The target was FliT, a flagellar protein from Enterobacter agglomerans. The site lay on its helical surface, mainly along the first helix and the chain end preceding it, where hydrophobic patches sat among charged side chains. The binder was a 122-residue nanobody, numbered sequentially along its chain.

Target sequence: MPHNALLQTEDLLASSTELLAFATAEDWVNFGELMPQYMLRLQALCNVCFALNDPDAQAQIKPVMLRLQAQHDAVISHTRNRLDQLSYAVTSLQKSRNTARAYSDF

Starting binder sequence: QVQLQESGGGLVQAGGSLRLSCAASGNLSGVFFMGWYRQAPGKEREFVAGIYSSGTIDYADSVKGRFTISRDNAKNTVYLQMNSLKPEDTAVYYCAVYKRPRGSIGGYDDYWGQGTQVTVSS

The two are predicted to dock like this:
């Protein structure tokens, strides 16, 4: 059991690295396809880790979980930055439309 | 798609040492674990030691302090230094590699070597 919990944590850490690489490459199609799977696996991993009652295994997994948490924060940061980029583009298009409408009223 | 070649097994006296090698070749993209399992006659295969692509190293309790795993990334080779060997370490030792398929979350393929016999006489 403790080896399996460590393996699951490391597997998800490796998956988060791939997900982060898609975000860095601006490959939003692949990012979007994998993000829901990643979130489901993260929730499942948290449930496994909460059920773990072996202190040696907990101590071994903790530094890997901290790395995973940092990777997760990076994934969220890329997602927020992408949403900000899209919001800015929409606002700019609306301002351009408003300018064109003002000229056509003349 | 991954080929594994173990070497370094043999017969050794209790208290002695052996060093196992496992060279990996083929398509290694997505590999996140390389390590060793062993199987004694009449027993299930058990984990011995492994190294993750993150750098994390894991050992079974029965070998901690006696066995050391290391990796040469340039050669895609992992080594298992086995010291203070005991008769209960007698087993076939298998190299294992875990590889995550591209574009996938939450799963991996496992690849296994043919095994190398380690026999520790008392």
């Amino acid at each position: 059991m403790p080896h399996n919990a460590l393996l699951q944590t490391e597997d998800l850490l490796a998956s988060s690295t791939e997900l982060l690489a898609f975000a860095t490459a601006e490959d939003w199609v692949n990012f979007g396809e994998l993000m829901p799977q990643y979130m489901l696996r993260l929730q499942a991993l948290c449930n496994v880790c909460f059920a773990l009652n072996d202190p040696d295994a907990q101590a071994q997994i903790k530094p890997v979980m901290l790395r995973l948490q940092a990777q997760h924060d990076a994934v969220i940061s890329h997602t927020r930055n992408r949403l900000d980029q899209l919001s800015y583009a929409v606002t700019s298009l609306q301002k351009s439309r408003n300018t064109a409408r003002a000229y056509s009223d003349f | 798609q991954v080929q594994l070649q173990e070497s370094g097994g043999g017969l050794v006296q209790a208290g002695g040492s052996l060093r196992l090698s496992c060279a990996a070749s083929g398509n290694l993209s997505g590999v996140f674990f390389m390590g060793w399992y062993r199987q004694a006659p009449g027993k299930e295969r058990e984990f011995v030691a492994g190294i993750y692509s993150s750098g994390t190293i894991d050992y079974a309790d029965s070998v901690k302090g006696r066995f050391t795993i290391s990796r040469d990334n340039a050669k895609n080779t992992v080594y298992l230094q086995m010291n203070s060997l005991k008769p209960e370490d007698t087993a076939v030792y298998y190299c294992a590699v875990y590889k995550r398929p591209r574009g996938s979350i939450g799963g991996y393929d496992d690849y296994w070597g043919q095994g190398t016999q380690v026999t520790v006489s008392s």

All structures were computed, and every change in binding reflects a model's assessment of the predicted interface, not a measurement. Mutations were made only in the binder, each round building on the current lead, initially the starting design.

Round 1 placed leucine at the position of Ser104, with no predicted change in binding from the current lead. This CDR3 serine had only grazed target Ser15, Glu18 and Leu34, and the leucine merely brushed target Gln37. Little contact was apparently lost or gained, and the mutation was not retained.

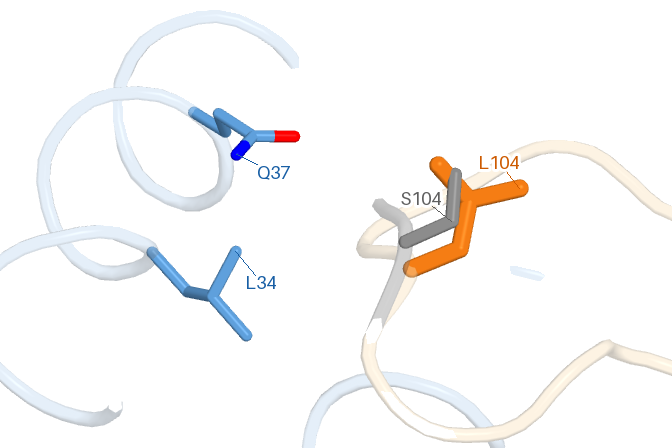
Leucine in place of Ser104 near target Leu34 and Gln37, with the old side chain gray, the new one orange and target residues blue. Throughout, dashed lines are the polar contacts of just the one model drawn; the discussion ignores those that don't recur across predictions.

In round 2, introducing aspartate in place of Ser54, lysine in place of Thr56, tyrosine in place of Ile105 and glutamate in place of Gly107 was predicted to lower binding sharply. No reliable pose emerged. Ser54 and Thr56 had hydrogen-bonded to target Glu10, which aspartate might repel, while Ile105 had packed against target Ser15, Leu34, Gln37, Tyr38 and Arg41. The effects could not be separated.

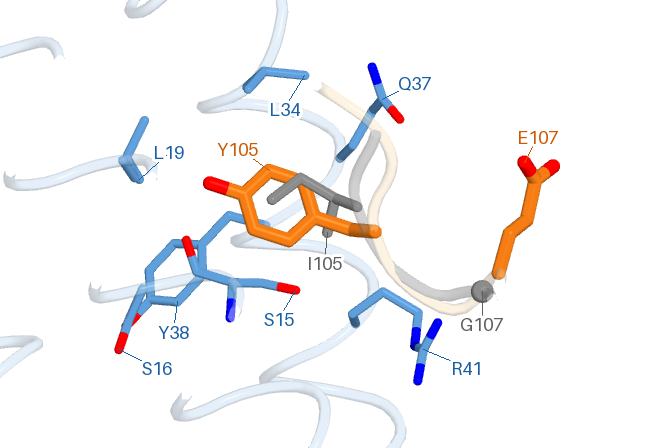
Tyrosine in place of Ile105 and glutamate in place of Gly107, laid onto the earlier pose near target Leu34, Gln37, Tyr38 and Arg41.

Edited with methionine in place of Tyr98 in round 3, the binder was expected to bind about as strongly. Methionine packed on target Leu7 as tyrosine had, suggesting that this contact did not require a ring. The pose shifted, trading some peripheral contacts for others, and the lead was unchanged.

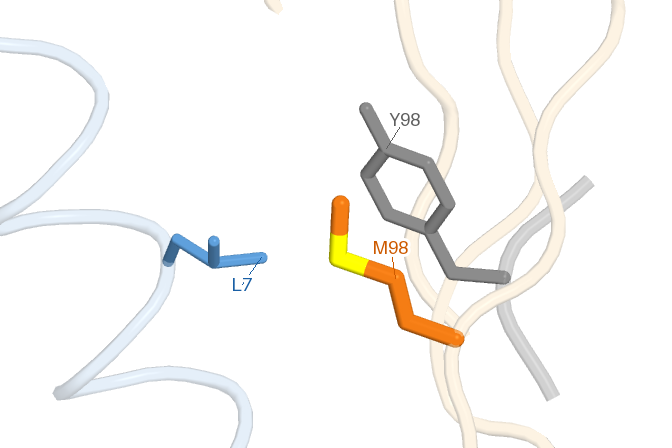
Methionine in place of Tyr98, beside target Leu7.

The round 4 variant carried arginine in place of Tyr52 and tyrosine in place of Ile105, and its predicted affinity decreased. In a different pose, Arg52 formed a salt bridge with target Glu10 and still touched Leu7, but no longer packed on Leu6. Tyr105 lay against target Gln37, Leu40 and Arg41. The new charge pair apparently did not compensate for the rearranged packing.

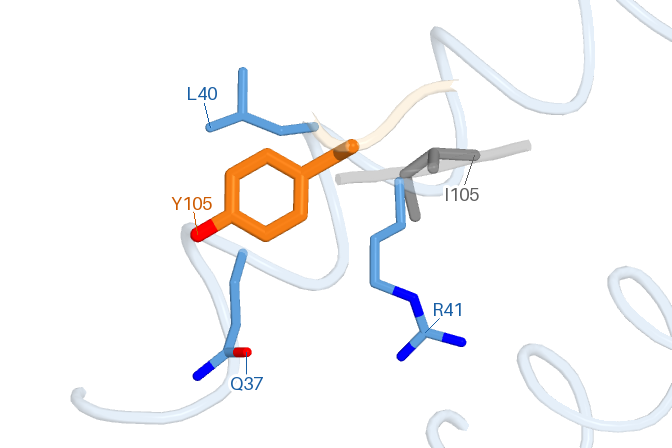
Tyrosine in place of Ile105 near target Gln37, Leu40 and Arg41, with the old binder laid onto the new pose.

When the binder took on asparagine in place of Phe32, histidine in place of both Ser54 and Arg102, and tyrosine in place of Gly107 in round 5, its predicted engagement was severely impaired. The model could not place it with confidence. Phe32 had covered target Leu7, Asp11 and Ala14, a job poorly suited to a small polar amide, although any of the mutations could have contributed.

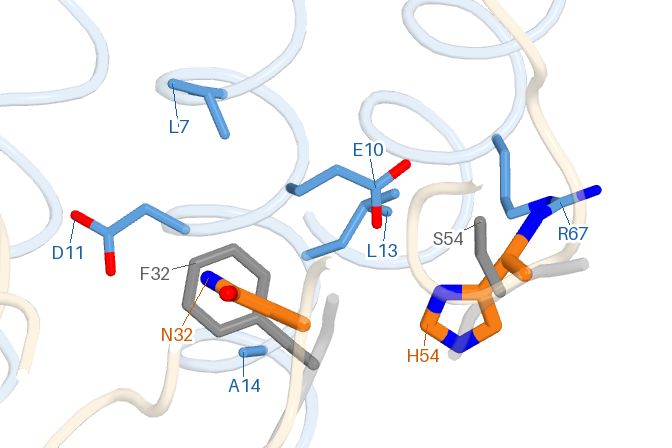
Histidine in place of Ser54 and asparagine in place of Phe32, near target Leu7, Glu10, Asp11, Ala14 and Arg67.

With serine applied in place of Tyr108 in round 6, computed binding went down steeply. The tyrosine had packed on target Leu7, and without it no dependable pose remained. This single mutation suggested that position 108 needed a large side chain to help cover that leucine.

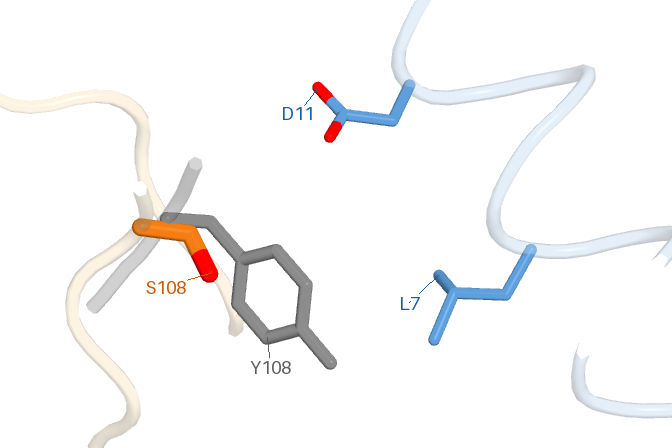
Serine in place of Tyr108, laid onto the earlier pose near target Leu7 and Asp11.

Round 7 combined histidine in place of Asp58, leucine in place of Gly103, asparagine in place of Ile105 and tryptophan in place of Tyr108, a predicted regression from the current lead. The pose was uncertain. Asp58 had hydrogen-bonded to target His3 and Gln60, and the Gly103 backbone to target Glu18. Disturbing these bonds or the hydrophobic packing of Ile105 could have been responsible.

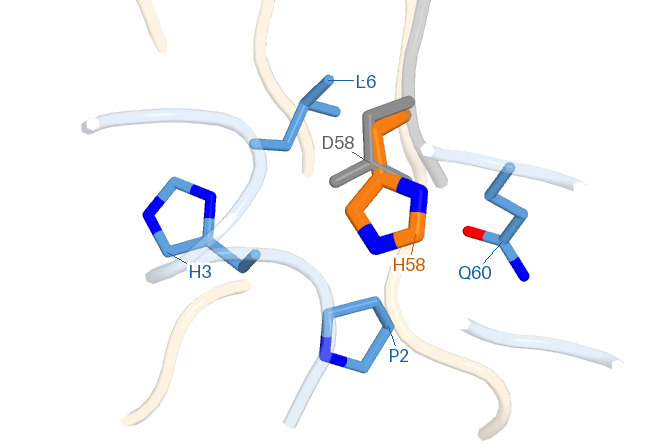
Histidine in place of Asp58, near target Pro2, His3, Leu6 and Gln60.

In round 8, introducing isoleucine in place of Leu28, tyrosine in place of Ser29, phenylalanine in place of Tyr52 and leucine in place of Ser104 was predicted to raise binding. Tyr29 packed on and hydrogen-bonded to target Glu18, where serine had made no stable contact. Phe52 kept the packing on target Leu6, Leu7 and Glu10, Leu104 reached target Pro36 and Gln37, and Ile28 stayed clear of the interface.

The pose also shifted, exchanging contacts with target His3 for packing of binder Phe33 on target Pro2 and binder Phe47 on target Met1 and Pro2. Tyr29 was a plausible contributor, but was not tested alone, and Leu104 by itself had been neutral. This variant became the current lead.

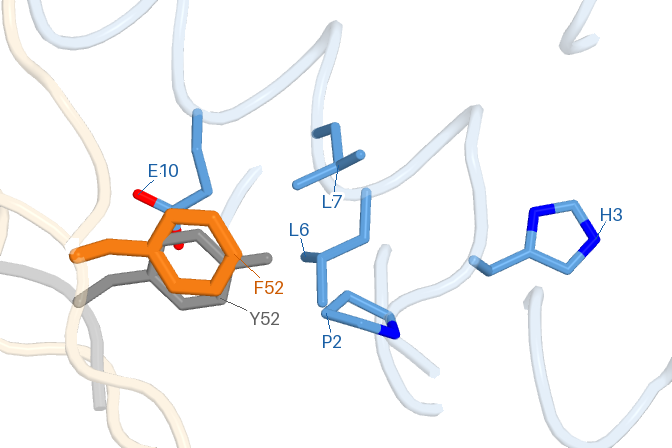
Phenylalanine in place of Tyr52, near target Leu6, Leu7 and Glu10.

Edited with leucine in place of Arg100 and tryptophan in place of Tyr108 in round 9, the binder was expected to bind about as strongly. Position 100 exchanged a salt bridge with target Glu18 for packing on Asp11, Ala14 and Glu18. Trp108 still covered target Leu7 and added a hydrogen bond to Asp11, consistent with a need for bulk there. Gains and losses may have cancelled, and neither mutation was kept.

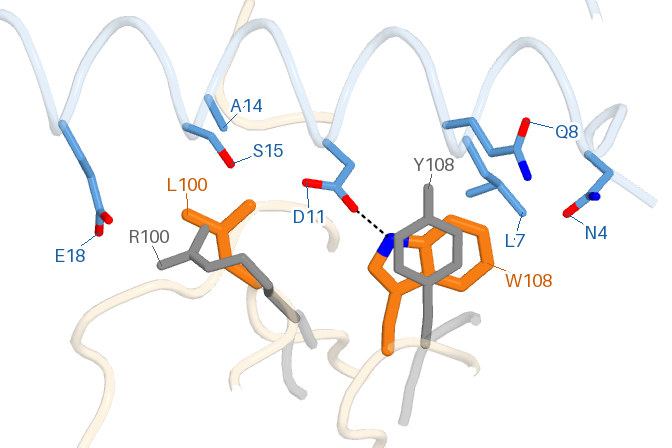
Leucine in place of Arg100 and tryptophan in place of Tyr108, near target Leu7, Asp11, Ala14 and Glu18.

The round 10 variant had tryptophan in place of Phe33, and its predicted affinity decreased. Both rings packed on target Pro2, but binder Pro101 lost its contact with target Arg41. The larger ring may have disturbed the neighboring CDR3, though the local contacts did not explain the decline.

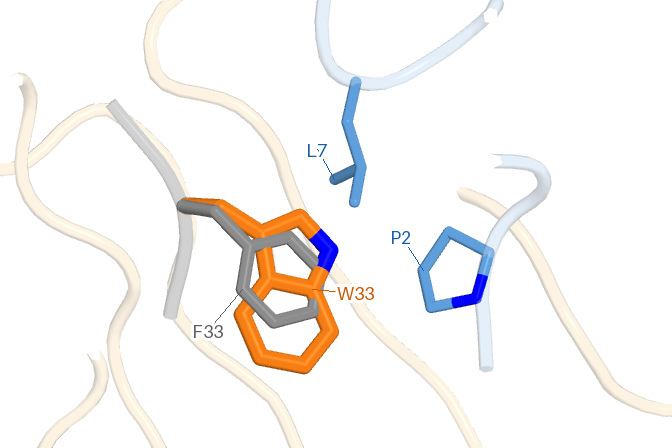
Tryptophan in place of Phe33, near target Pro2 and Leu7.

When the binder took on serine in place of each of Tyr29, Asp58, Leu104 and Tyr108 in round 11, its predicted engagement was greatly impaired. No credible pose was found. These side chains had contacted target Glu18, Gln60, Pro36 with Gln37, and Leu7, respectively. Given round 6, the loss of Tyr108 might have sufficed.

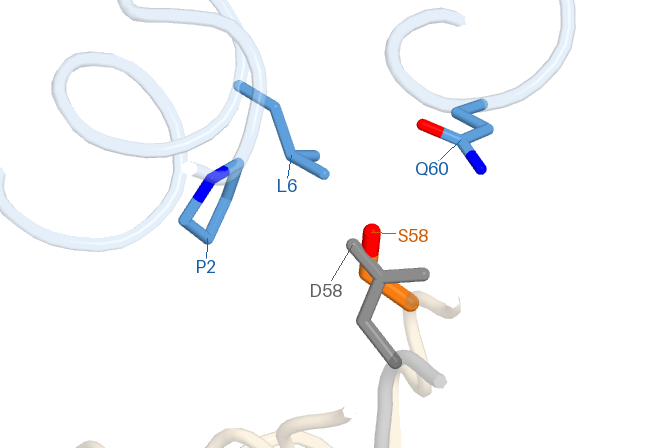
Serine in place of Asp58, near target Pro2, Leu6 and Gln60.

With alanine in place of Ser54 and phenylalanine in place of Leu104 in round 12, computed binding went down sharply. The pose became unreliable. Alanine lacked the hydroxyl that had hydrogen-bonded to target Glu10, and a rigid ring may have fitted poorly against target Pro36 and Gln37. Either could have caused the drop.

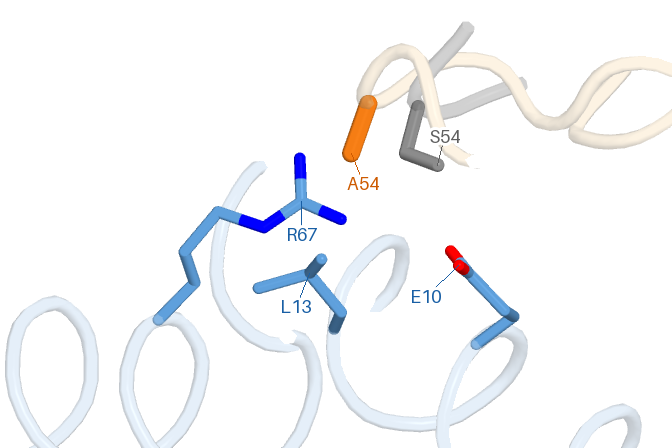
Alanine in place of Ser54, near target Glu10, Leu13 and Arg67.

Round 13 put aspartate in place of Thr56, a predicted improvement on the current lead. Threonine had hydrogen-bonded to target Glu10, whereas aspartate formed a salt bridge with target Arg67. That attraction apparently outweighed the like charge of Glu10, against which Asp56 now packed, and a new close approach of binder Arg100 to target Arg41. The mutation was carried forward.

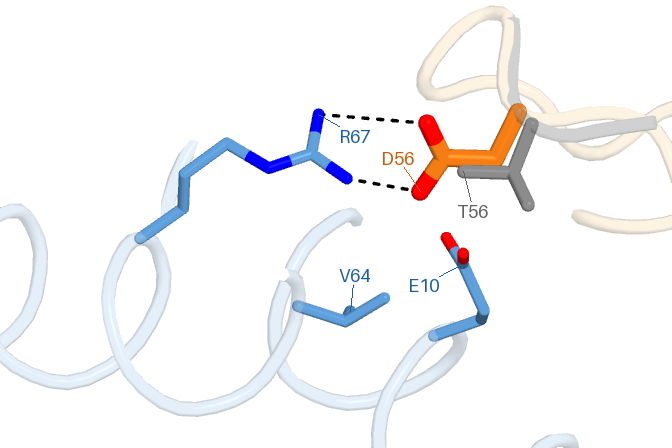
Aspartate in place of Thr56, near target Glu10, Val64 and Arg67.

In round 14, introducing histidine in place of Phe32 was predicted to lower binding greatly. Phenylalanine had packed on target Leu7 and Asp11. Histidine hydrogen-bonded to the Leu7 backbone and lay against Glu10 and Asp11, while binder Tyr29 lost its packing on target Glu18. As with asparagine in round 5, a polar group seemed a poor substitute for hydrophobic cover of Leu7.

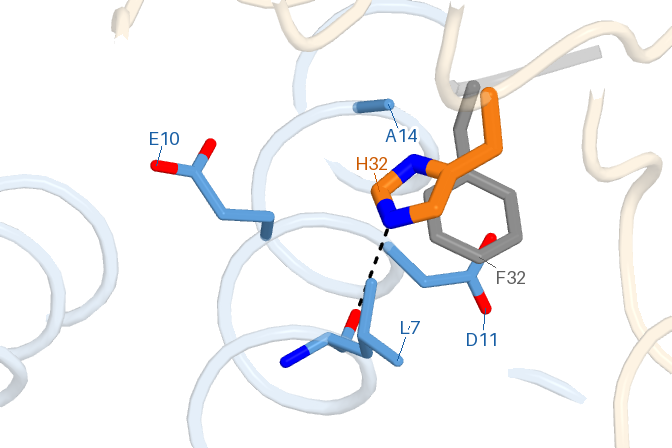
Histidine in place of Phe32, near target Leu7, Glu10, Asp11 and Ala14.

Edited with methionine in place of Phe33, isoleucine in place of Phe52, glutamate in place of Pro101 and glutamine in place of Arg102 in round 15, the binder was expected to bind far less strongly. It adopted another pose, with Met33 and Ile52 on target Tyr88 and Ile52 also on Asp84. Glu101 lacked the proline's contacts with target Arg41, and position 102 remained uninvolved. Losing both rings may have loosened the hold on the original site.

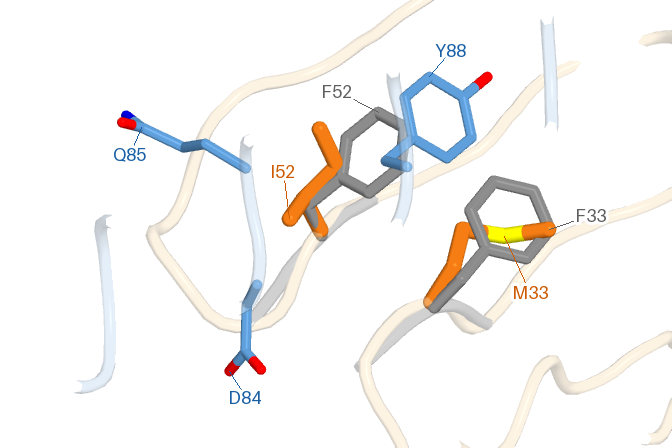
Isoleucine in place of Phe52 and methionine in place of Phe33 near target Asp84, Gln85 and Tyr88, with the old binder laid onto the new pose.

The round 16 variant had glycine in place of Ser53, Arg102 and Tyr108, and methionine in place of Leu104, and its predicted affinity decreased steeply. None of these glycines held a stable contact, and Met104 only skimmed target Gln37. Tyr108 had packed on target Leu7, Gln8 and Asp11, making its removal the likeliest cause, although added loop flexibility could have contributed.

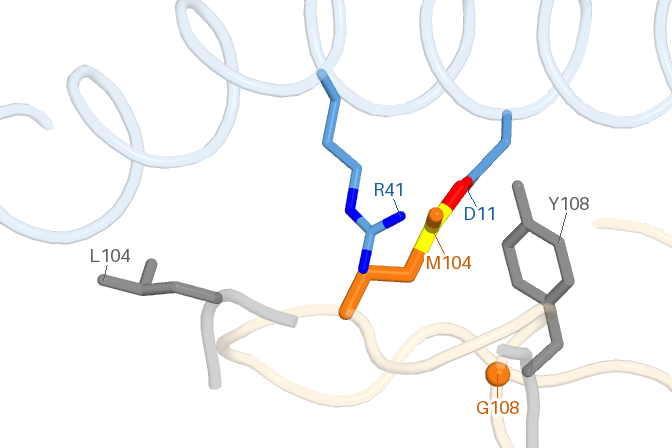
Methionine in place of Leu104 and glycine in place of Tyr108 near target Asp11 and Arg41, with the old binder laid onto the new pose.

When the binder took on serine in place of Gly106 and glutamate in place of Asp109 in round 17, its predicted engagement was enhanced. Neither original residue had made lasting contact; Ser106 just grazed target Arg41, and Glu109 stayed off the target. The benefit seemed indirect, perhaps from reshaping CDR3: binder Arg100 and the Pro101 backbone engaged target Gln37, Leu104 regained target Pro36, and Arg100 no longer crowded the like charge of Arg41. Both mutations joined the current lead.

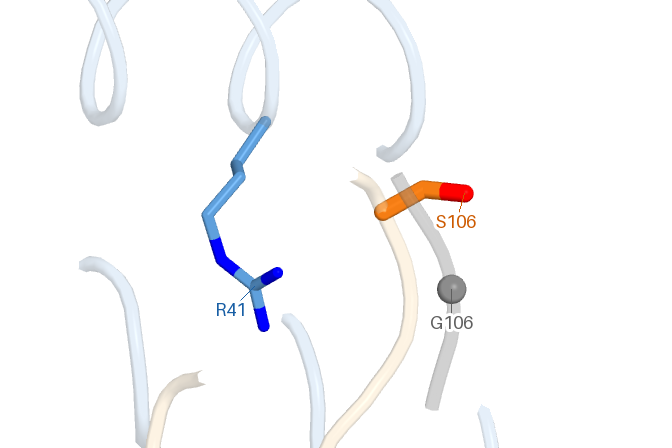
Serine in place of Gly106, near target Arg41.

With arginine in place of Ser54, lysine in place of Arg100, proline in place of Leu104 and methionine in place of Ile105 in round 18, computed binding went down sharply. No trustworthy pose remained. Arg100 had formed salt bridges with target Asp11 and Glu18 and a hydrogen bond with Ser15, a network lysine might not reproduce. Proline could also have distorted CDR3, and the Ser54 hydroxyl that had bonded to target Glu10 was gone.

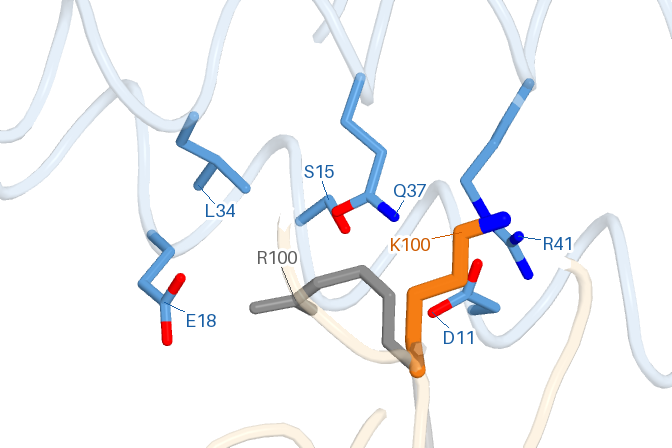
Lysine in place of Arg100, laid onto the earlier pose near target Asp11, Ser15, Glu18 and Gln37.

The best design was the round 17 variant, which had a confidently modelled interface and was predicted to bind far better than the start. It carried the mutations to Ile28, Tyr29, Phe52, Asp56, Leu104, Ser106 and Glu109.

Final binder sequence: QVQLQESGGGLVQAGGSLRLSCAASGNIYGVFFMGWYRQAPGKEREFVAGIFSSGDIDYADSVKGRFTISRDNAKNTVYLQMNSLKPEDTAVYYCAVYKRPRGLISGYEDYWGQGTQVTVSS

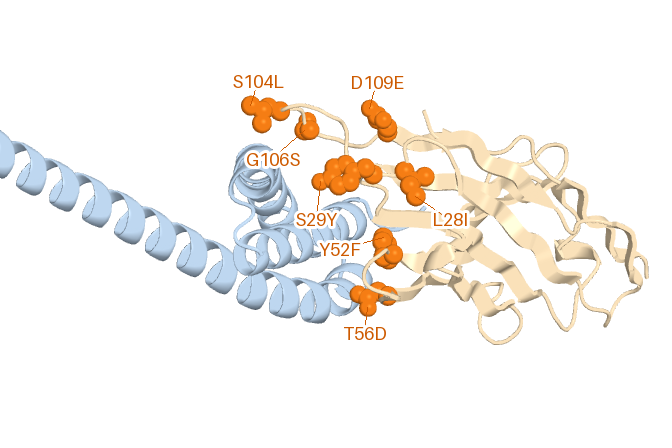
The whole final complex, with the target pale blue, the binder pale orange and side chains that differ from the start as orange spheres.

Overall, the predictions favored hydrophobic cover of target Leu7 by binder positions 32, 52, 98 and 108. The clearest preferences were phenylalanine at 32 and a large aromatic at 108, while 98 accepted methionine. Binder Phe33 and Phe47 extended this packing to the target's N-terminus.

Around that core, the favored design paired binder Asp56 with target Arg67, Ser54 with Glu10, Asp58 with Gln60, Tyr29 with Glu18, and Arg100 with Asp11 and Glu18, while the CDR3 backbone bonded to target Gln37 and Arg41. Of these pairings only Asp56 was tested alone, and Arg100 proved replaceable by leucine alongside Trp108. The predictions argued against polar side chains at binder position 32, small ones at 108 and tryptophan at 33, and, less certainly because other mutations always accompanied it, against replacing Ser54.